A minibinder for a plasmid activator protein

The target is the plasmid replication, integration and excision activator from Actinomycetes.

Target sequence: MPSYAIDSKRQPMTATGIVEPVFEWEETPDGRRRPSETQARNEATGMPLWQVEVLYTQVVFGRRSTATAMVTVDAEEEPKPRDLSPIGFVALRAEVRVNKAGGITEYWNAESVLLPSSSSKPAGAGNPNDKAAA

Starting binder sequence: GKTYLYVTVIFDDDAKSKEQQDAILDQILDDFGDRFGFPESSVRAARKLASKNPNKSVYEIVLARDD

A model of the two together, with the target as the first chain:
């Protein structure tokens, strides 16, 4: 499996706190397509899919700007990052689809999220006033 | 150390020639260079993957840059 590791010194990511389930698409009786009530699952793992909203910085024409992306992960339970908190991903990848007309759609996905609350370190994890996070 | 980016590009049909596909791949890589700091010189590998669906072309592109 290809892997993608963003250098945290150059491309830190911040979770907005927004996480949404990914739903399967269904065809209505009149032939239209819409999201169903069934959450999509990763075919390989069988786990439900979630989209995690992140903020990151990018450089365009020498200017730094803030951008957003939705990163799809599979997890048994909904990931619960804190609002505007650091977040990481295992095996972050880009998937680009080119349709018949030449249209391009970009999807970001990862194997899992990395949340600070998984740390075994005693400092700062339970105390929002601690400056050590900065 | 090096930072790697893996990009999978999927063409949904076989109507495009190899030359057309190459042009679109170049466009995608240019966009990634602008957004993520991966210039064209950062491409380490580009290969077409075997596909069970003969109507789809799938490419894997590996980019690398210094930390």
């Amino acid at each position: 499996m290809p892997s993608y590791a963003i250098d945290s010194k150059r491309q830190p990511m911040t979770a907005t706190g927004i996480v949404e389930p990914v739903f399967e698409w269904e065809e209505t009786p009149d032939g239209r397509r819409r999201p169903s009530e069934t959450q999509a699952r990763n075919e390989a793992t069988g786990m439900p899919l979630w989209q995690v909203e992140v903020l990151y910085t990018q450089v365009v024409f020498g200017r730094r700007s803030t951008a957003t992306a939705m990163v799809t992960v599979d997890a048994e339970e909904e990931p619960k990052p804190r609002d505007l908190s650091p977040i990481g991903f295992v095996a972050l990848r880009a998937e680009v689809r080119v349709n018949k007309a030449g249209g391009i759609t970009e999807y970001w996905n990862a194997e899992s999220v990395l949340l600070p609350s998984s740390s075994s370190k005693p400092a700062g994890a339970g105390n929002p006033n601690d400056k050590a996070a900065a | 150390g090096k930072t790697y980016l893996y990009v999978t590009v999927i063409f949904d049909d076989d109507a495009k020639s190899k030359e057309q596909q190459d042009a679109i791949l170049d466009q995608i890589l240019d966009d990634f260079g602008d957004r993520f700091g991966f210039p064209e010189s950062s491409v380490r590998a580009a290969r077409k993957l075997a596909s069970k669906n003969p109507n789809k072309s799938v490419y894997e592109i590996v980019l690398a840059r210094d930390d």

All structures and changes in binding described here are computed predictions, not measurements.

The first trial changes the binder's tyrosine 6 to arginine, phenylalanine 11 to tyrosine, aspartate 13 to tyrosine and arginine 35 to lysine. On the target, the old residues respectively pair backbones with Ala94, rest against Val98, touch Lys100 and form a salt bridge with Glu106. The variant ranks far lower than the starting design. It has no reliable placement on the target, so contacts cannot show which change is responsible.

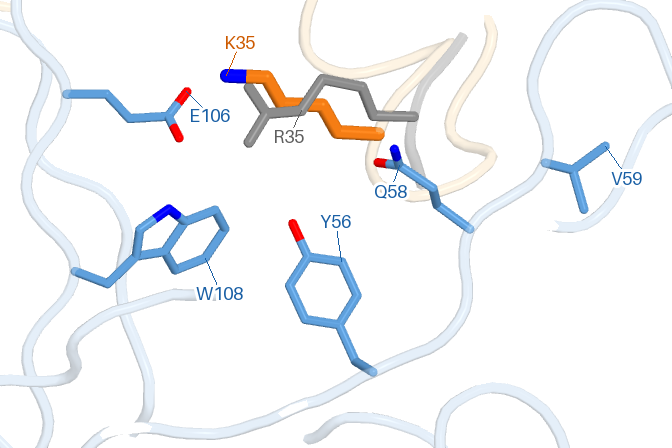
Arginine 35 (gray) to lysine (orange), with target residues including Tyr56 and Glu106 in blue. These views use one predicted model apiece and draw its polar contacts as dashes; a bond that most other predictions lack is treated as absent in the text.

The second trial changes aspartate 12 to glutamate and leucine 49 to alanine. Binder Asp12, just past the first strand, forms a salt bridge with target Arg97, bonds to the Val98 backbone and touches Asn99. Binder Leu49, in the second helix, has no lasting target contact. The pair is predicted to strengthen binding and gives the best design so far. Glu12 keeps the same partners, while binder Arg35 gains contact with target Tyr56. The longer acid may reach Arg97 more comfortably, though neither change is tested alone.

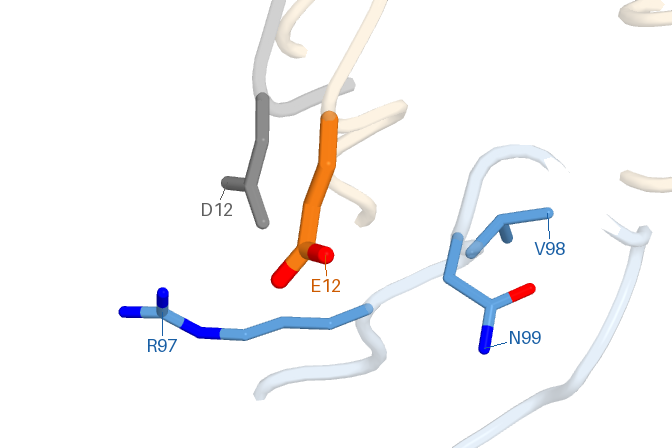
Aspartate 12 to glutamate, with target Arg97, Val98 and Asn99.

The third trial changes valine 9 to glutamate and glutamate 12 to asparagine. Binder Val9, in the first strand, grazes target Val96 and Val98, while Glu12 holds the salt bridge. By the model, this variant is far less likely to bind, and no dependable complex emerges. Placing a charge beside two valines and removing the partner of target Arg97 could both be costly.

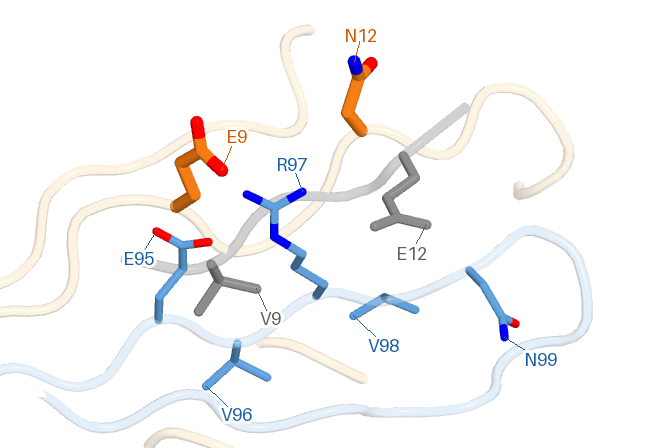
Glutamate 12 to asparagine and valine 9 to glutamate, with target Glu95 through Asn99.

The fourth trial changes phenylalanine 11 to methionine, alanine 15 to glutamate, lysine 16 to arginine and phenylalanine 36 to glutamine. Phe11 covers target Val98. In the binder's loop, Ala15 brushes target Lys100 and Lys16 bonds to the target backbone at Asn99 and Lys100; in its first helix, Phe36 meets target Met13 and Trp108. The set is predicted to be harmless but is not kept. Most of these contacts survive, although Gln36 loses Met13 and the binder's strand releases target Leu92. Methionine seems an adequate hydrophobic cover for Val98.

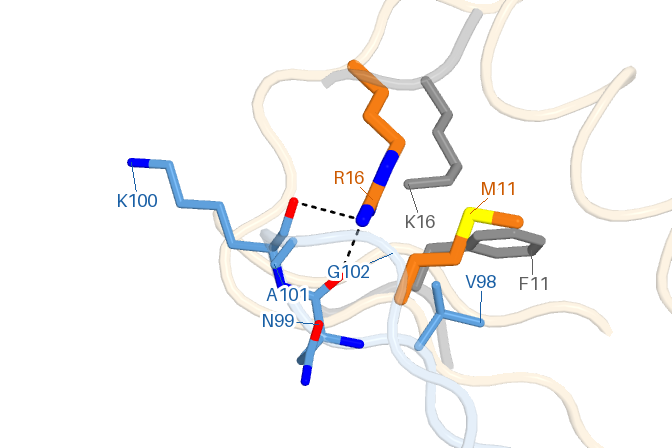
Lysine 16 to arginine and phenylalanine 11 to methionine, with target Val98 through Gly102.

The fifth trial changes isoleucine 10 to proline and phenylalanine 11 to isoleucine. Binder Ile10 lies against target Glu95 and Arg97 and pairs backbones with Val96 and Val98, the valine that Phe11 covers. The result is far inferior by the score, with no trustworthy bound structure. Proline lacks a backbone amide hydrogen and probably interrupts the strand pairing, although Ile11 may contribute.

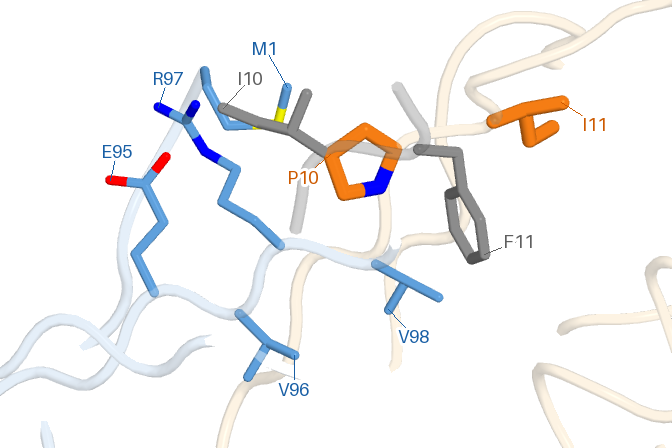
Isoleucine 10 to proline and phenylalanine 11 to isoleucine, with target Glu95 through Val98.

The sixth trial changes valine 9 to proline and phenylalanine 11 to serine, where the binder's strand meets target Val96 and Val98. Binding is predicted to weaken greatly, and the binder's position becomes uncertain. Proline may distort the strand, while small, polar serine offers Val98 little cover.

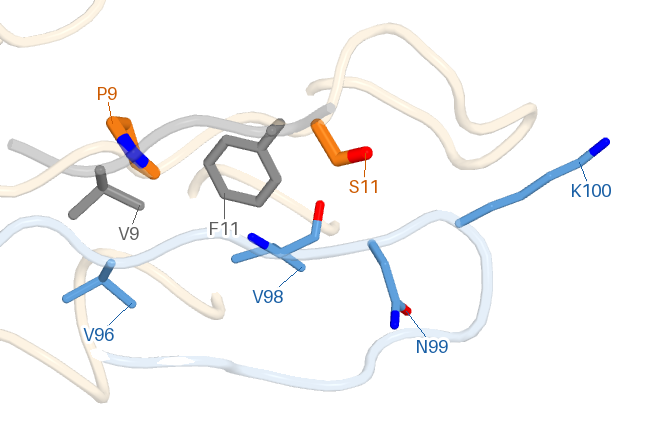
Valine 9 to proline and phenylalanine 11 to serine, with target Val96 and Val98.

The seventh trial changes leucine 5 to methionine and arginine 35 to phenylalanine. From the first strand, Leu5 touches target Leu92, Arg93 and Trp108; from the first helix, Arg35 engages target Tyr56 and Glu106. The variant ranks about level and is set aside. Met5 retains only Trp108, while Phe35 lies along target Tyr56, Thr57 and Gln58 and bonds to the Gln11 backbone. New packing may offset the lost salt bridge.

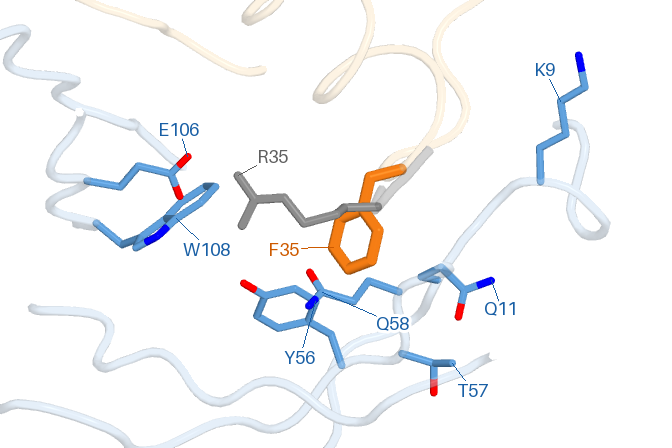
Arginine 35 to phenylalanine, with target Gln11, Tyr56, Thr57 and Gln58.

The eighth trial changes valine 9 to arginine, beside target Val96 and Val98, and arginine 35 to leucine, beside target Tyr56 and Glu106. The pair is predicted to be very harmful, leaving no credible complex. Since the seventh trial tolerates losing Arg35, suspicion falls more on the bulky charge at position 9.

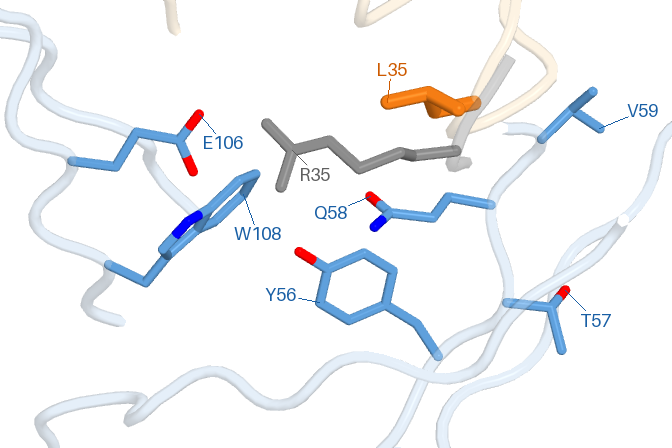
Arginine 35 to leucine, with target Tyr56, Glu106 and Trp108.

The ninth trial changes tyrosine 6 to asparagine and aspartate 31 to arginine. Binder Tyr6 leans on target Arg93 and pairs backbones with Leu92 and Ala94; Asp31, in the first helix, sits near the like charge of target Glu106. Predicted binding is essentially unchanged, and neither change is kept. Asn6 retains Arg93 and Ala94, but Arg31 only skims Glu106. Any relief of repulsion may be balanced by contacts lost along the strand.

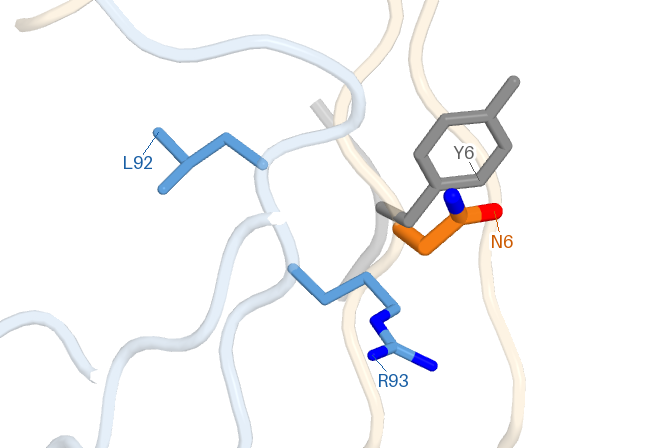
Tyrosine 6 to asparagine, with target Leu92 and Arg93.

The tenth trial changes aspartate 13 to glycine and arginine 35 to phenylalanine. In the binder's loop, Asp13 touches target Lys100 and bonds to its backbone, while Arg35 engages target Tyr56 and Glu106. This variant ranks lower. Gly13 hardly reaches Lys100, binder Lys16 loses its bond to target Asn99, and Phe35 meets target Gln58 and Val59. With Phe35 tolerated earlier, a loop loosened by glycine is a plausible cause.

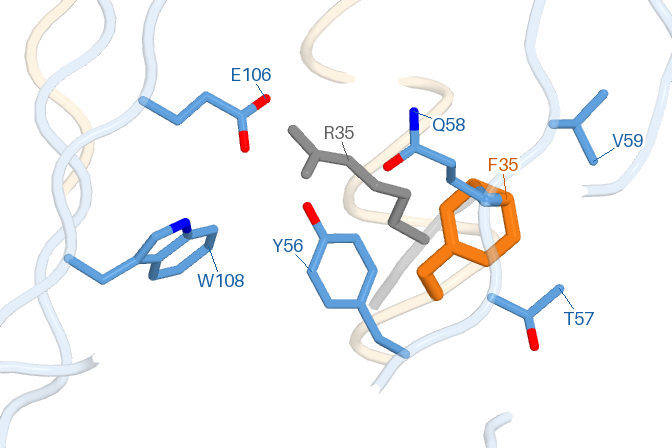
Arginine 35 to phenylalanine, with target Tyr56, Gln58 and Val59.

The eleventh trial changes lysine 16 to tyrosine and isoleucine 28 to glutamine. Lys16 bonds to the target backbone at Asn99 and Lys100, and Ile28, in the first helix, touches target Val96. Superior by the score, the variant becomes the best design so far. Tyr16 rests on target Val98 and Asn99 and bonds to the backbones of Asn99 and Gly102. Gln28 spans target Val96 and Ile104, and Arg35 gains a hydrogen bond to target Gln58. Either change could help by covering more of the target's hydrophobic surface.

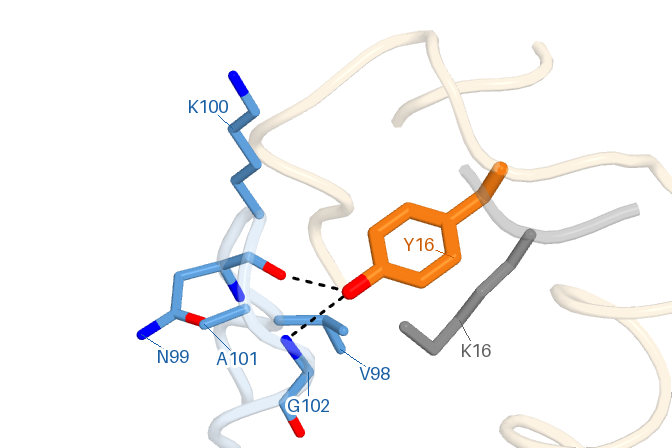
Lysine 16 to tyrosine, with target Val98, Asn99 and Gly102.

The twelfth trial changes tyrosine 6 to phenylalanine and glutamate 12 to phenylalanine. Tyr6 contacts target Arg93 and Ala94, and Glu12 engages target Arg97 and Val98. The variant ranks far lower and cannot be placed with confidence. Position 6 has already tolerated asparagine, so replacing the acid beside Arg97 seems the likelier problem.

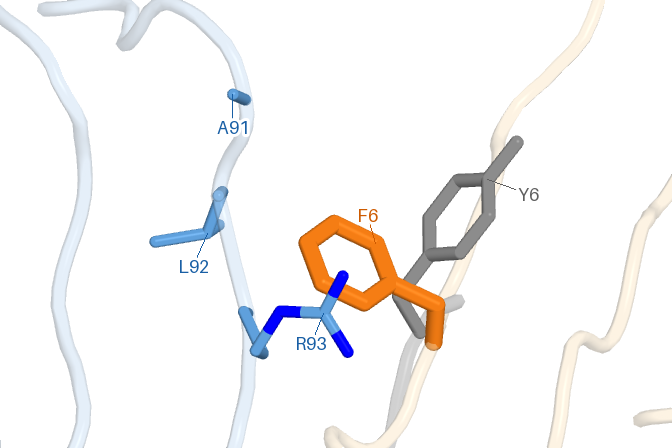
Tyrosine 6 to phenylalanine, with target Ala91, Leu92 and Arg93.

The thirteenth trial changes threonine 3 to lysine, phenylalanine 11 to tyrosine, tyrosine 16 to alanine and arginine 35 to asparagine. Thr3, early in the strand, grazes target Lys9 and Arg10; Phe11 and Tyr16 share target Val98; and Arg35 bonds to target Tyr56, Gln58, Val59 and Glu106. The model makes binding far less likely. The binder shifts, and although Tyr11 still meets Val98, Ala16 has no lasting contact, Lys3 and Asn35 make only glancing ones, and Glu12 loses its salt bridge. Several anchors probably fail together.

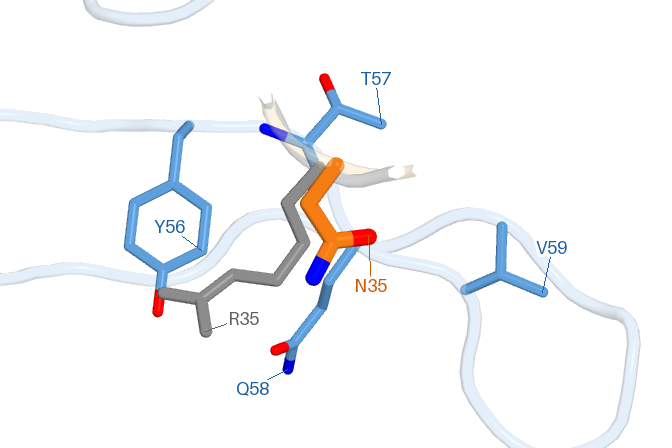
Arginine 35 to asparagine, with target Tyr56 through Val59.

The fourteenth trial changes glutamate 12 to arginine and phenylalanine 36 to lysine. Glu12 pairs with target Arg97, while Phe36 nestles against target Gln11, Tyr56 and Trp108. The changes are predicted to be severely harmful, and no convincing complex forms. Arg12 would probably repel Arg97, and lysine may fit the aromatic patch poorly.

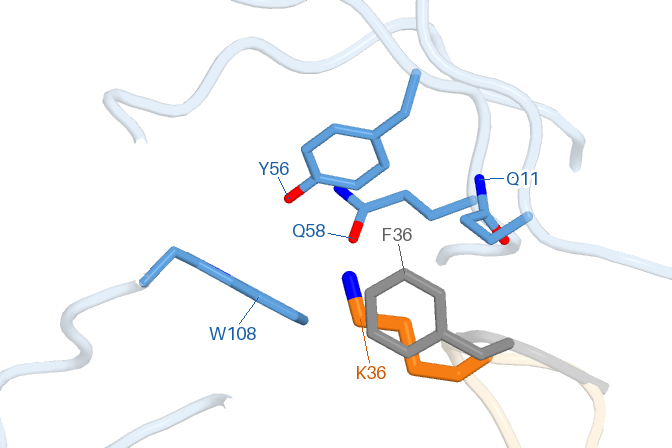
Phenylalanine 36 to lysine, with target Gln11, Tyr56 and Trp108.

The fifteenth trial changes threonine 8 to valine and phenylalanine 36 to tryptophan. Binder Thr8 hydrogen-bonds to target Arg93 and pairs backbones with Ala94 and Val96; Phe36 occupies the aromatic patch. The variant is inferior by the score. Val8 keeps the pairing but, lacking a hydroxyl, merely touches Arg93. Trp36 trades target Gln11 for Met13, and Arg35 loses its bond to target Gln58. Either missing hydrogen bond could matter.

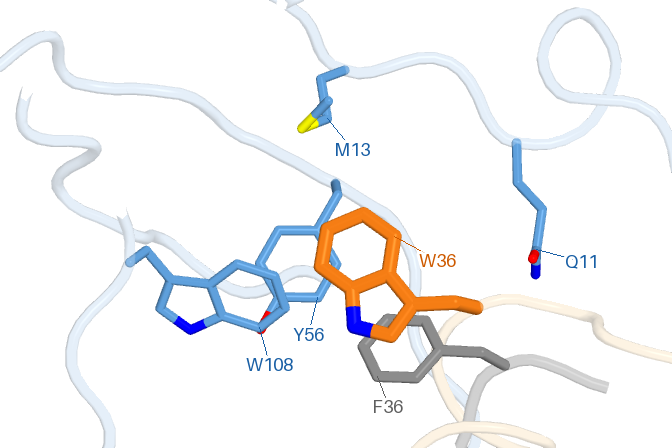
Phenylalanine 36 to tryptophan, with target Gln11, Met13, Tyr56 and Trp108.

The sixteenth trial changes phenylalanine 11 to serine and arginine 65 to serine. Phe11 covers target Val98, whereas Arg65, in the binder's second strand, only brushes target Arg10 and Gln11. Predicted binding weakens sharply, with no reliable placement. Given how little Arg65 touches, losing the hydrophobic side chain at position 11 is the likelier cause.

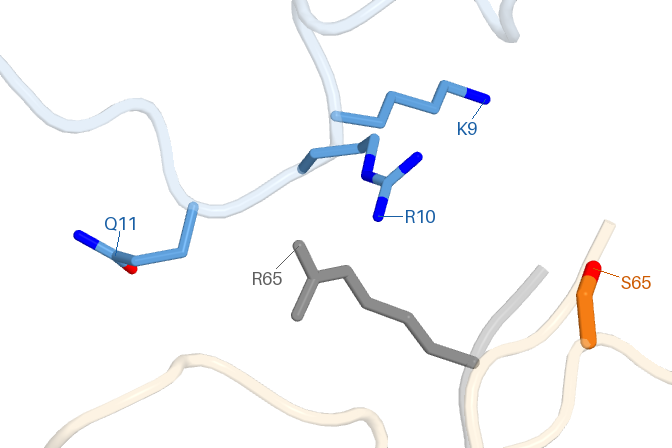
Arginine 65 to serine, with target Lys9, Arg10 and Gln11.

The seventeenth trial changes valine 7 to isoleucine, glutamate 60 to aspartate, arginine 65 to lysine and aspartate 67 to asparagine. Val7 lightly touches target Ala94 and Val96. In the second strand, Glu60 grazes target Arg93 and Arg65 grazes target Arg10 and Gln11, while terminal Asp67 has no lasting contact. The set is predicted to be helpful and gives the best design so far. Asp60 forms a salt bridge with Arg93, Ile7 remains a light contact, and Lys65 and Asn67 have no regular target partner. Binder Tyr4 also gains a backbone bond to target Lys9. The salt bridge is a plausible contributor, but no change is isolated.

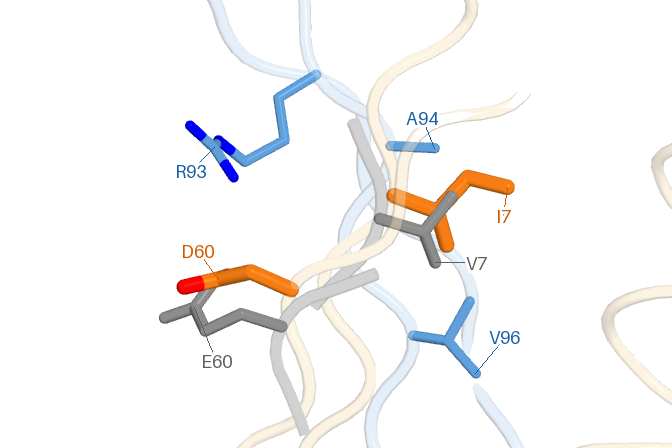
Valine 7 to isoleucine and glutamate 60 to aspartate, with target Arg93, Ala94 and Val96.

The eighteenth trial changes isoleucine 7 to methionine and glutamine 28 to phenylalanine. Ile7 skims target Ala94 and Val96, and Gln28 rests on target Val96 and Ile104. The variant ranks lower. Met7 makes fuller contact and Phe28 keeps both partners, but binder Tyr4 and Tyr6 lose their hold on target Lys9 and Arg10. The added bulk may disturb the fit elsewhere.

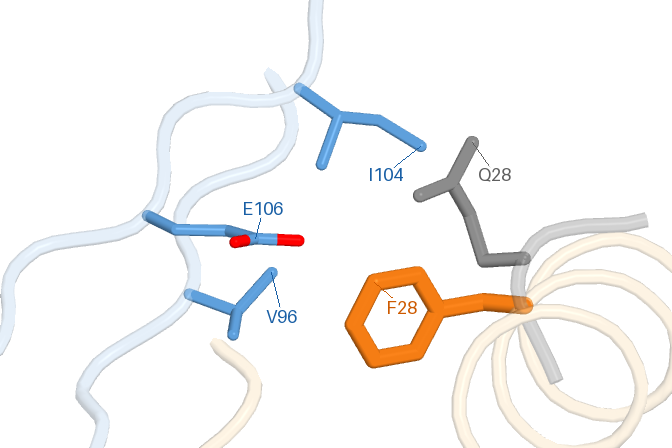
Glutamine 28 to phenylalanine, with target Val96, Ile104 and Glu106.

The best design overall comes from the seventeenth trial and also carries the changes of the second and eleventh. It ranks far higher than the start, and its interface is predicted with confidence.

Final binder sequence: GKTYLYITVIFEDDAYSKEQQDAILDQQLDDFGDRFGFPESSVRAARKAASKNPNKSVYDIVLAKDN

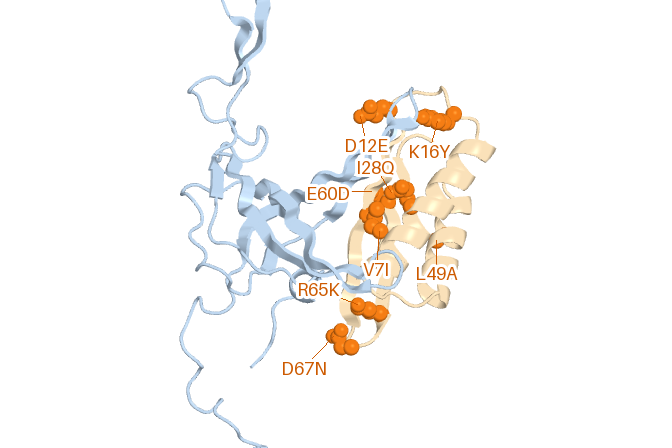
The whole final complex, with the target pale blue, the binder pale orange and side chains that differ from the start as orange spheres.

The predictions favor a binder strand whose backbone, at positions 6, 8, 10 and 12, pairs with target Ala94, Val96 and Val98. Around it they favor valine at binder position 9, phenylalanine or methionine at 11, and a tyrosine at 16 that both packs and hydrogen-bonds. The binder's first helix covers target Val96, Val98, Ile104 and Trp108 through Ile24, Gln28, Phe32 and Phe36. Complementary charges complete the fit: binder Glu12 for target Arg97, Asp60 with the Thr8 hydroxyl for target Arg93, and Arg35 for target Glu106, although phenylalanine can be tolerated at 35.

Because changes always come in groups, the warnings are inferences. The predictions disfavor proline in the pairing strand, charge at binder position 9, serine or tyrosine at 11, and loss of the acid at 12. Less strongly, they disfavor glycine at 13 and larger, aromatic replacements at 28 and 36.